# Mutating a minibinder against a GTP cyclohydrolase 1 type 2 homolog

The starting design was a helical minibinder of 64 residues, set against a GTP cyclohydrolase 1 type 2 homolog from Actinomycetota. None of these binders was made or assayed, and all structures and binding effects were computed.

Target: MAHRDEILAHAAELLDLDSFPDYGPMGMQVAGSPSVTRIACGVSASRELFERAAASGAQLLLVHHGLLWNSDPRTIDTRLRRRLEALFAAGMTLAAYHLALDAHPEIGNNALLCQTLGVRNESPFAKIGFGGCIEPASLETFTGLVSDRLGREPLVFPYGPEVVERVAVVTGGAGRYVVEAAEEGYDLFLTGEAEEPTLHIARELGIHFVAGGHYATETLGVQALAGRLAKRFGVPWEFIDLPNPV

Starting binder: SDFNRLFEDAEERMIDLMFKDDERGLRDHYERLERESEGLSDDDRAKYEDLQEMIRNKLRKLEQ

Folding the sequences together gives this model.
């Protein structure tokens, strides 16, 4: 058994949480039991995630995409109420870790994705992402690796060089950074989602654009965080996989 | 809604400026939000004012 506030304090220290601006409050969003015997993690807040975490017996649920965003209405509608009821009934604390977790050089989504794809000598890119080099390969070889590691067929706009060496990565919904990736001389930009104009932009700039899935590119960070915290505080942890084709 | 898109764009701009520690950009954005607030409903104006408070807090930290 561990104390919730000690776990959350360590997470904030590990991620340097207060130094990162964000689109909503980060760390604890909904308080539950002060005692934690099990940690669950998932990518995005949803009623199904909360119900699955409750069924697992967790008192602490870590998410990458939280419940509360600055752009949301300031009222509690029926959908939000049902989500809160699931947390309350289980005595479960919800904590969110977004851009600080994306940016982390060891356990962040971008760093871990680079590692699994063989992107090395990485340097910061677009504030929260990373860019680096792969063993030079054809686009087909590299996108095959992406498909293998993410378990999905990526969307590919193939307008860069035949041999890919320099790769920039920003997971999630970061398609707009393709312009910066081209300007900085990357051969390929990997993110989670594409927007309709992105094809034209990639073609005009002469860069490969690869969308691996918003969900698929963001499963690694919350697992690494949960594992670090679980090990330090001597509790079990689990990842709740709720696949999302976006 | 049209305002939700405007808010999201304004927030995105603020976040980008904050990552850069761009004091002049933040001050300019604050003033832009103030000017654009004049045509907004009370609820929409309140959301822009929240962004302005975040900008003030960031500027205060940068200035010590």
């Amino acid at each position: 058994m561990a104390h919730r506030d000690e776990i959350l304090a360590h997470a904030a220290e590990l991620l340097d949480l207060d130094s990162f601006p964000d689109y909503g409050p980060m760390g604890m969003q909904v308080a539950g039991s002060p005692s934690v015997t099990r940690i669950a993690c998932g990518v995005s807040a949803s009623r199904e995630l909360f119900e699955r975490a409750a069924a697992s017996g967790a008192q602490l649920l870590l998410v990458h995409h939280g419940l509360l965003w600055n752009s949301d209405p300031r009222t509690i509608d029926t959908r939000l109420r049902r989500r809160l009821e699931a947390l309350f009934a289980a005595g479960m604390t919800l904590a969110a870790y977004h851009l600080a977790l994306d940016a982390h050089p060891e356990i962040g989504n971008n760093a871990l994705l680079c590692q699994t794809l063989g992107v090395r000598n990485e340097s910061p890119f677009a504030k929260i992402g990373f860019g680096g080099c792969i063993e030079p390969a054809s686009l087909e070889t590299f996108t095959g690796l992406v498909s293998d590691r993410l378990g999905r067929e990526p969307l590919v706009f193939p307008y860069g060089p035949e041999v890919v060496e320099r790769v920039a990565v920003v997971t999630g919904g970061a398609g707009r950074y393709v312009v910066e990736a081209a300007e900085e001389g990357y051969d390929l930009f990997l993110t989670g989602e594409a927007e309709e104009p992105t094809l034209h932009i990639a073609r005009e700039l002469g860069i490969h654009f690869v969308a691996g899935g918003h969900y698929a590119t963001e499963t690694l960070g919350v697992q690494a965080l949960a594992g670090r915290l679980a090990k330090r505080f001597g509790v079990p942890w689990e990842f709740i996989d709720l696949p999302n084709p976006v | 809604s049209d305002f939700n898109r405007l808010f999201e764009d304004a927030e995105e701009r603020m976040i980008d400026l904050m990552f850069k520690d761009d004091e002049r950009g933040l001050r300019d954005h604050y003033e832009r939000l103030e000017r654009e607030s004049e045509g907004l409903s009370d609820d929409d104006r309140a959301k822009y004012e929240d962004l302005q408070e975040m900008i003030r807090n960031k500027l205060r930290k940068l200035e010590q």

The binder's first helix lay across a surface made mostly of target loops. Binder Phe7 rested on target Asn70 and Ser71, and Glu11 reached target Tyr23 and Asn70. Further along the helix, Ile15 covered target Pro21, Asp22 and Tyr23, Met18 touched target Pro21, and Phe19 sat among target Phe20, Pro21, Leu99, Lys127 and Ile128. Binder Glu12 and Asp16 formed salt bridges with target Arg176 and Lys127, respectively. From the third helix, Lys47 met target Ser71 and Asp50 paired with target Arg74.

Each mutant was built from the best design at that point, called the parent, and compared with it.

## 1. Glutamate 11 to aspartate and isoleucine 15 to lysine

Binder Glu11 had leaned on target Tyr23 and hydrogen-bonded to Asn70, while Ile15 had covered the target's Pro21 to Tyr23 stretch. Probably, the two mutations left the binder holding the target far less tightly.

The mutant could not be placed on the target with confidence. A shorter acid may have fallen short of Asn70, and lysine may have brought charge into a nonpolar contact, but their effects could not be separated here.

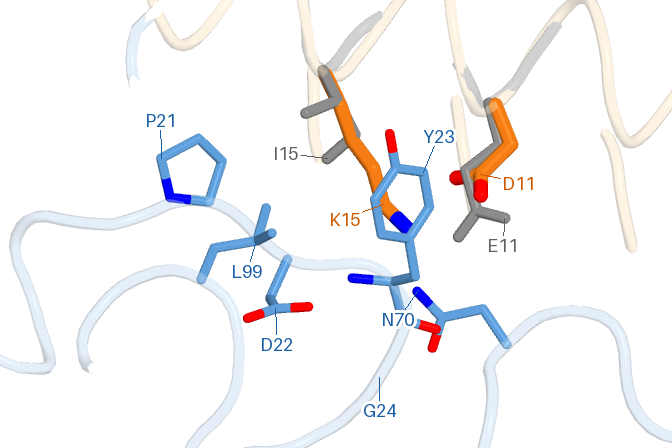
Glutamate 11 to aspartate and isoleucine 15 to lysine, overlaid on the parent's pose, with old side chains gray, new ones orange and target residues, including Pro21, Tyr23 and Asn70, blue. The close-ups each come from a single predicted structure, whose polar contacts are dashed; the text counts only contacts that most of the models share.

## 2. Lysine 47 to phenylalanine

In the third helix, binder Lys47 had touched target Ser71 and hydrogen-bonded to its backbone. The prediction was that this mutation rendered the binder more potent at binding than the parent.

Phe47 gave up the hydrogen bond and lay against target Ser71, Asp72 and Arg74. A broad ring may have covered this loop better than a flexible lysine, and removing a positive charge near Arg74 could also have helped. The mutant became the parent.

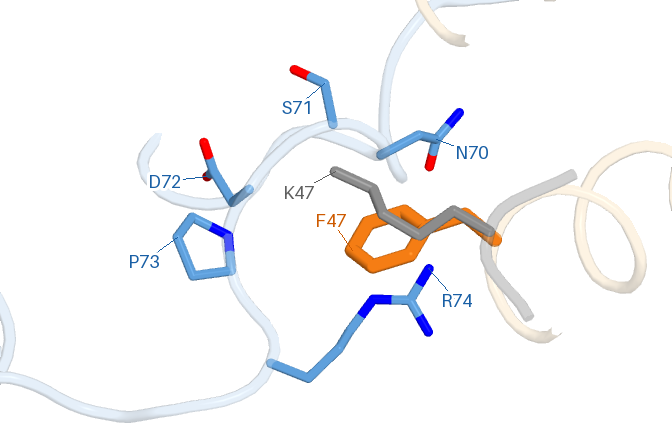
Lysine 47 to phenylalanine, beside target Ser71, Asp72, Pro73 and Arg74.

## 3. Isoleucine 15 to aspartate and phenylalanine 19 to glutamine

Binder Ile15 and Phe19 had both rested on target Pro21, with Phe19 also reaching Phe20, Leu99, Lys127 and Ile128. This mutant probably bound the target much worse.

No reliable bound arrangement emerged. Both mutations put polar groups where hydrocarbon had been, and burying such groups without partners is costly, although neither mutation could be blamed alone.

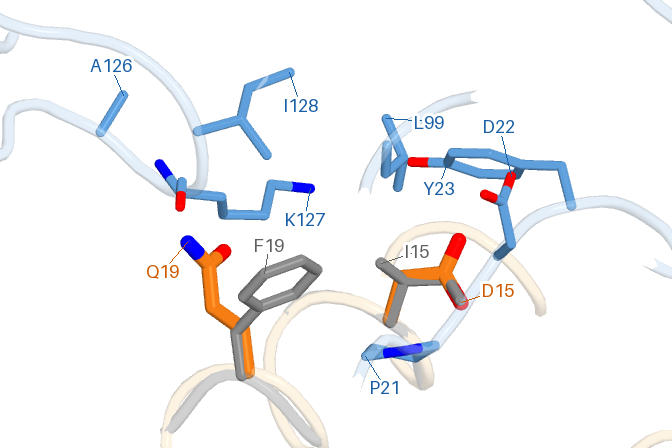
Isoleucine 15 to aspartate and phenylalanine 19 to glutamine, overlaid on the parent's pose near target Pro21, Asp22, Leu99 and Ile128.

## 4. Isoleucine 15 to tyrosine

Binder Ile15, which lay on target Pro21, Asp22 and Tyr23, was here changed alone. The tyrosine mutant was thought to be far less able to bind the target.

Its position on the target was uncertain, so no new contacts could be read. The site may have lacked room for a long, rigid ring.

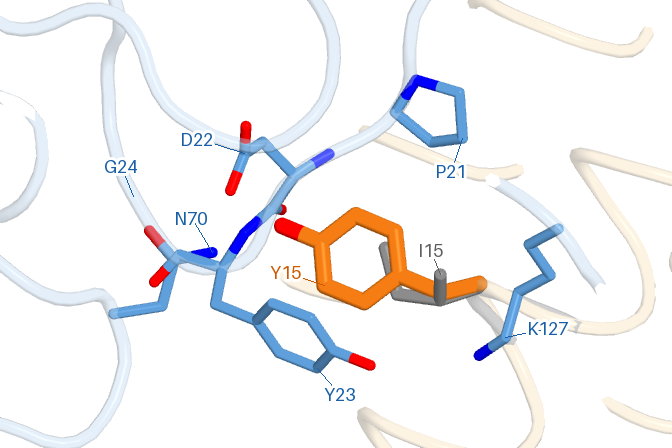
Isoleucine 15 to tyrosine, overlaid on the parent's pose beside target Pro21, Asp22 and Tyr23.

## 5. Glutamate 8 to arginine and phenylalanine 19 to tyrosine

Binder Glu8 had made no lasting contact, whereas Phe19 had occupied the patch around target Phe20, Leu99 and Ile128. Against the parent, the pair was predicted to give a better binder.

Tyr19 kept the ring's contacts and added a hydrogen bond to the backbone of target Pro21, and Arg8 settled against target Ser71. Elsewhere, binder Asn4 gained a hydrogen bond to the Ser71 backbone, while binder Glu12 lost its packing and hydrogen bond with target Tyr23. Either mutation, or both, could have supplied the gain. Both were carried forward with Phe47.

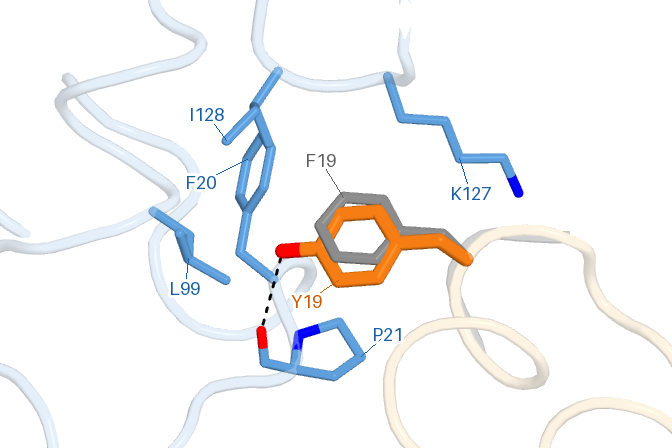
Phenylalanine 19 to tyrosine, among target Phe20, Pro21, Leu99, Lys127 and Ile128.

## 6. Glutamate 11 to leucine

Binder Glu11 had combined packing against target Tyr23 with a hydrogen bond to target Asn70. In the model, leucine left the binder gripping the target far less tightly.

Leu11 still touched Tyr23 but could not bond to Asn70. Binder Glu12 regained its contacts with Tyr23, which did not make up the loss. The likely reason was that position 11 needed a polar tip as well as packing.

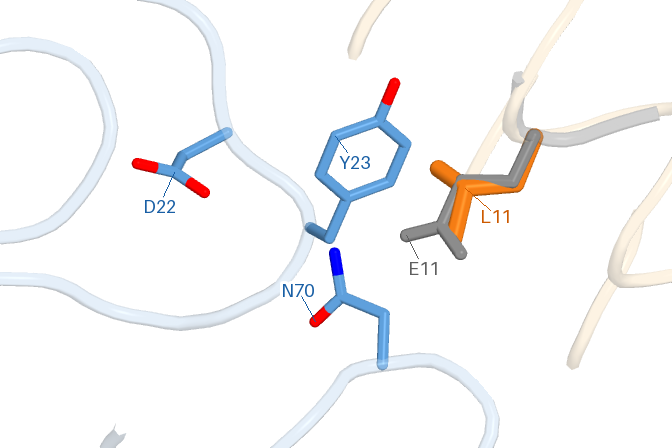
Glutamate 11 to leucine, with target Asp22, Tyr23 and Asn70.

## 7. Isoleucine 15 to lysine

This mutation from the first mutant was repeated alone, replacing the side chain that covered target Pro21 to Tyr23. Relative to the parent, it rendered the binder much less potent in predicted binding.

The model found no convincing placement. Lysine was thus damaging even with binder Glu11 intact. Although target Asp22 was acidic, the site seemed to call for nonpolar packing more than for an opposite charge.

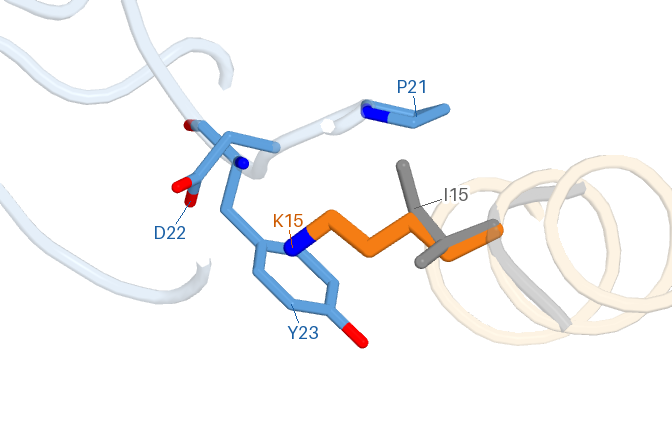
Isoleucine 15 to lysine, overlaid on the parent's pose against target Pro21, Asp22 and Tyr23.

## 8. Phenylalanine 7 to leucine and tyrosine 19 to alanine

Binder Phe7 had lain on target Asn70 and Ser71, and Tyr19 had filled the patch around target Leu99 while bonding to Pro21. The mutant bound far worse, probably.

It had no dependable pose. Alanine would have left the Tyr19 site largely empty, a plausible cause, but the part played by Leu7 remained unknown.

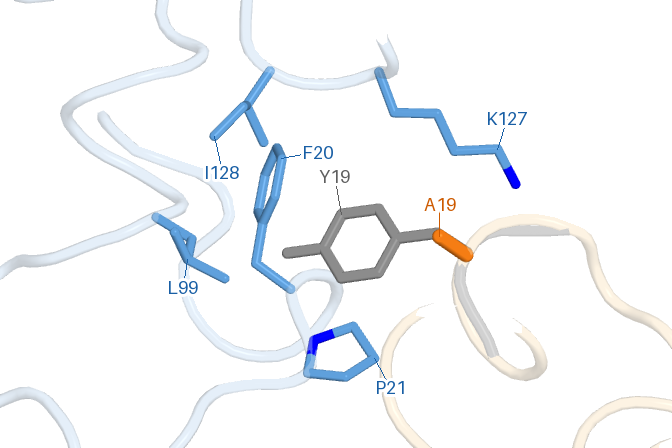
Tyrosine 19 to alanine, overlaid on the parent's pose among target Phe20, Pro21, Leu99, Lys127 and Ile128.

## 9. Lysine 20 to glutamine and lysine 61 to tyrosine

Binder Lys20 had no stable partner on the target, and Lys61 had only grazed target Asp18. The mutant was thought to be about as able to bind as the parent.

Neither new residue made a persistent contact, which suggested that both positions lay outside the working interface. The mutations were not kept.

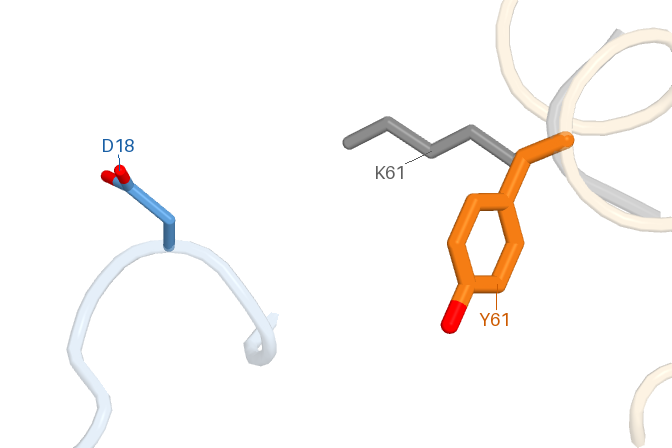
Lysine 61 to tyrosine, with target Asp18.

## 10. Glutamate 12 to aspartate

In the parent, binder Glu12 formed a salt bridge with target Arg176. The mutation was predicted to leave binding essentially unchanged.

Asp12 held the salt bridge and added a hydrogen bond to target Tyr23, with no evident benefit. Either acid apparently served to meet Arg176. The parent retained Glu12.

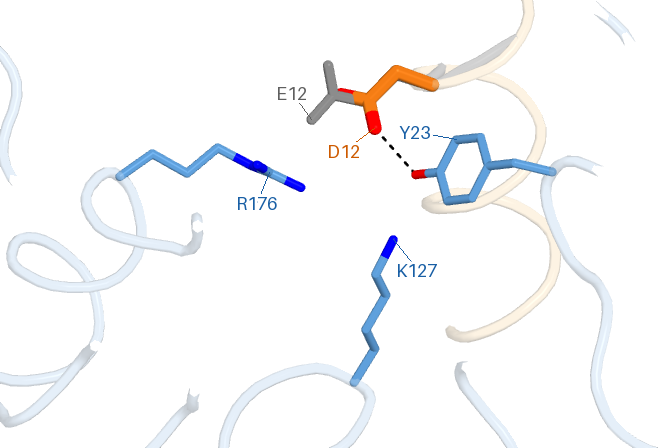
Glutamate 12 to aspartate, near target Tyr23, Lys127 and Arg176.

## 11. Aspartate 21 to glutamate

Binder Asp21 sat in a loop without any regular contact with the target. Probably, glutamate left the binder attached just about as tightly.

The longer side chain brushed target Lys127, presumably too lightly to matter. The parent stayed as it was.

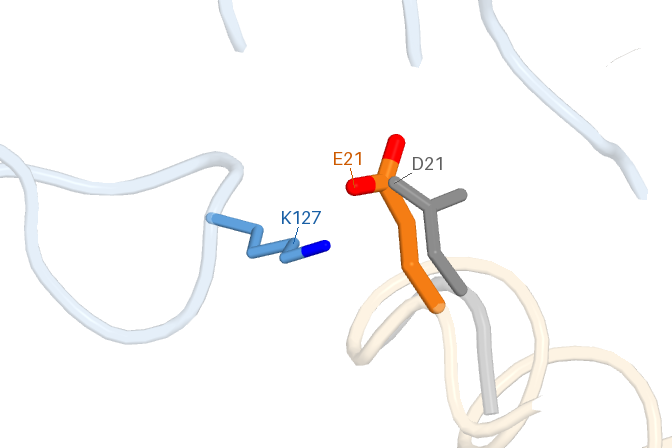
Aspartate 21 to glutamate, near target Lys127.

## 12. Isoleucine 15 to valine and phenylalanine 47 to asparagine

Binder Ile15 had spanned target Pro21 to Tyr23, and Phe47 in this parent had rested on target Ser71 and Arg74. By prediction, the pair rendered the binder far less potent at binding.

Val15 reached only Tyr23, and Asn47 exchanged the ring's packing for a hydrogen bond to Arg74. Binder Asn4 also lost its bond to the Ser71 backbone. Thinner packing on both loops probably contributed, in unknown shares.

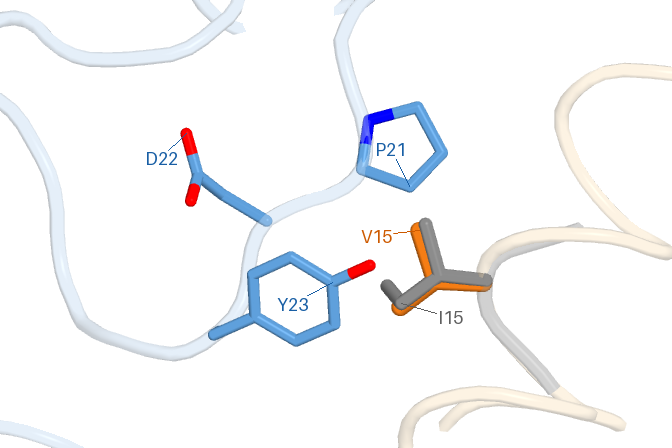
Isoleucine 15 to valine, beside target Pro21, Asp22 and Tyr23.

## 13. Isoleucine 15 to leucine

Binder Ile15, on target Pro21, Asp22 and Tyr23, was exchanged for its isomer. The mutant probably bound the target about equally well.

Leu15 touched the same target residues. Size and nonpolar character seemed to matter more than where the side chain branched. The parent kept isoleucine.

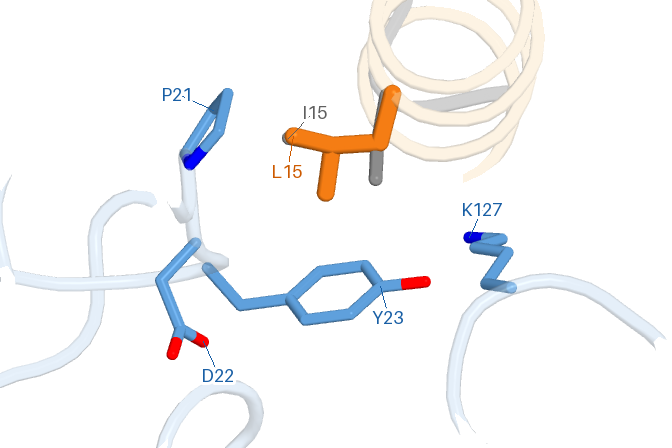
Isoleucine 15 to leucine, with target Pro21, Asp22, Tyr23 and Lys127.

## 14. Isoleucine 15 to tryptophan

An indole ring replaced the aliphatic side chain that had faced target Pro21 to Tyr23. This was thought to leave the binder much less able to bind.

No trustworthy complex was obtained. As with tyrosine, excess bulk was the likely trouble, since hydrophobicity alone did not suffice.

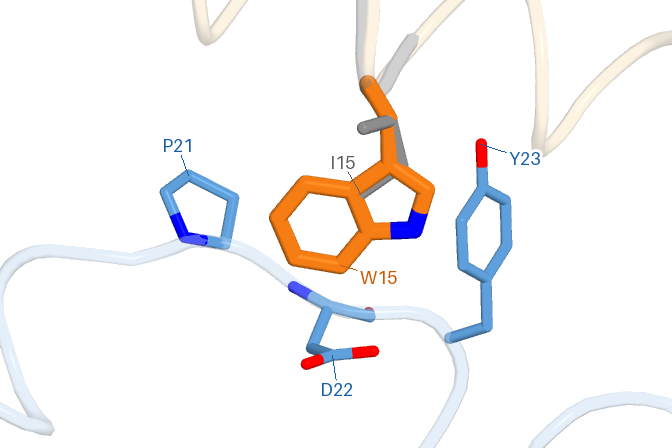
Isoleucine 15 to tryptophan, overlaid on the parent's pose at target Pro21, Asp22 and Tyr23.

## 15. Tyrosine 19 to valine

Binder Tyr19 had contacted target Phe20, Pro21, Leu99, Lys127 and Ile128, and had bonded to the Pro21 backbone. Against the parent, valine was predicted to make a far poorer binder.

Val19 touched only Lys127. It was apparently too short to reach the hydrophobic residues that both phenylalanine and tyrosine had covered.

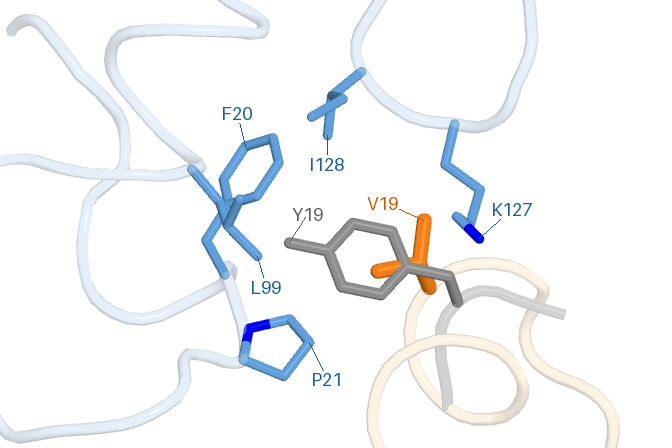
Tyrosine 19 to valine, with target Phe20, Pro21, Leu99, Lys127 and Ile128.

## 16. Glutamate 12 to tyrosine and isoleucine 15 to proline

Binder Glu12 had paired with target Arg176, and Ile15 had lain over target Pro21 to Tyr23. Probably, these mutations left the design binding much less tightly.

The binder could not be positioned with any certainty. Tyrosine removed the charge that met Arg176, and proline may have distorted the first helix, but the pair did not show which mattered more.

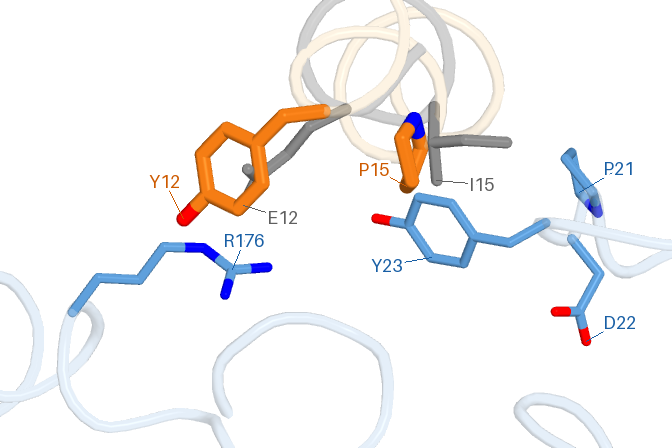
Glutamate 12 to tyrosine and isoleucine 15 to proline, overlaid on the parent's pose near target Pro21, Asp22, Tyr23 and Arg176.

## The final design and what the target wants

The best design was mutant 5, which was predicted to bind better than the start and had a confidently modelled interface. It carried glutamate 8 to arginine, phenylalanine 19 to tyrosine and lysine 47 to phenylalanine.

Final binder: SDFNRLFRDAEERMIDLMYKDDERGLRDHYERLERESEGLSDDDRAFYEDLQEMIRNKLRKLEQ

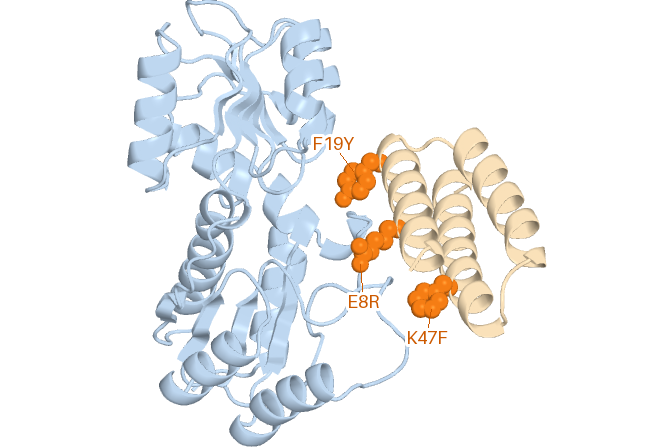
The final complex, with the target pale blue, the binder pale orange and the changed side chains Arg8, Tyr19 and Phe47 as orange spheres.

The predictions favored an interface carried by binder positions 11, 15 and 19, along one face of the first helix. Position 11 suited glutamate, which both lay on target Tyr23 and bonded to Asn70. Position 15 called for a medium aliphatic side chain, isoleucine or leucine, over target Pro21 to Tyr23. Position 19 suited an aromatic ring reaching target Phe20, Leu99 and Ile128, although tyrosine's advantage was seen only together with Arg8.

Around this core, the predictions favored phenylalanine over lysine at binder position 47, against target Ser71 and Arg74, and accepted either acid at position 12, facing target Arg176. The mutations tried at binder positions 20, 21 and 61 made little difference. The changes to avoid, by these predictions, were lysine or a large ring at 15, leucine in place of the hydrogen-bonding glutamate at 11, and a small side chain at 19.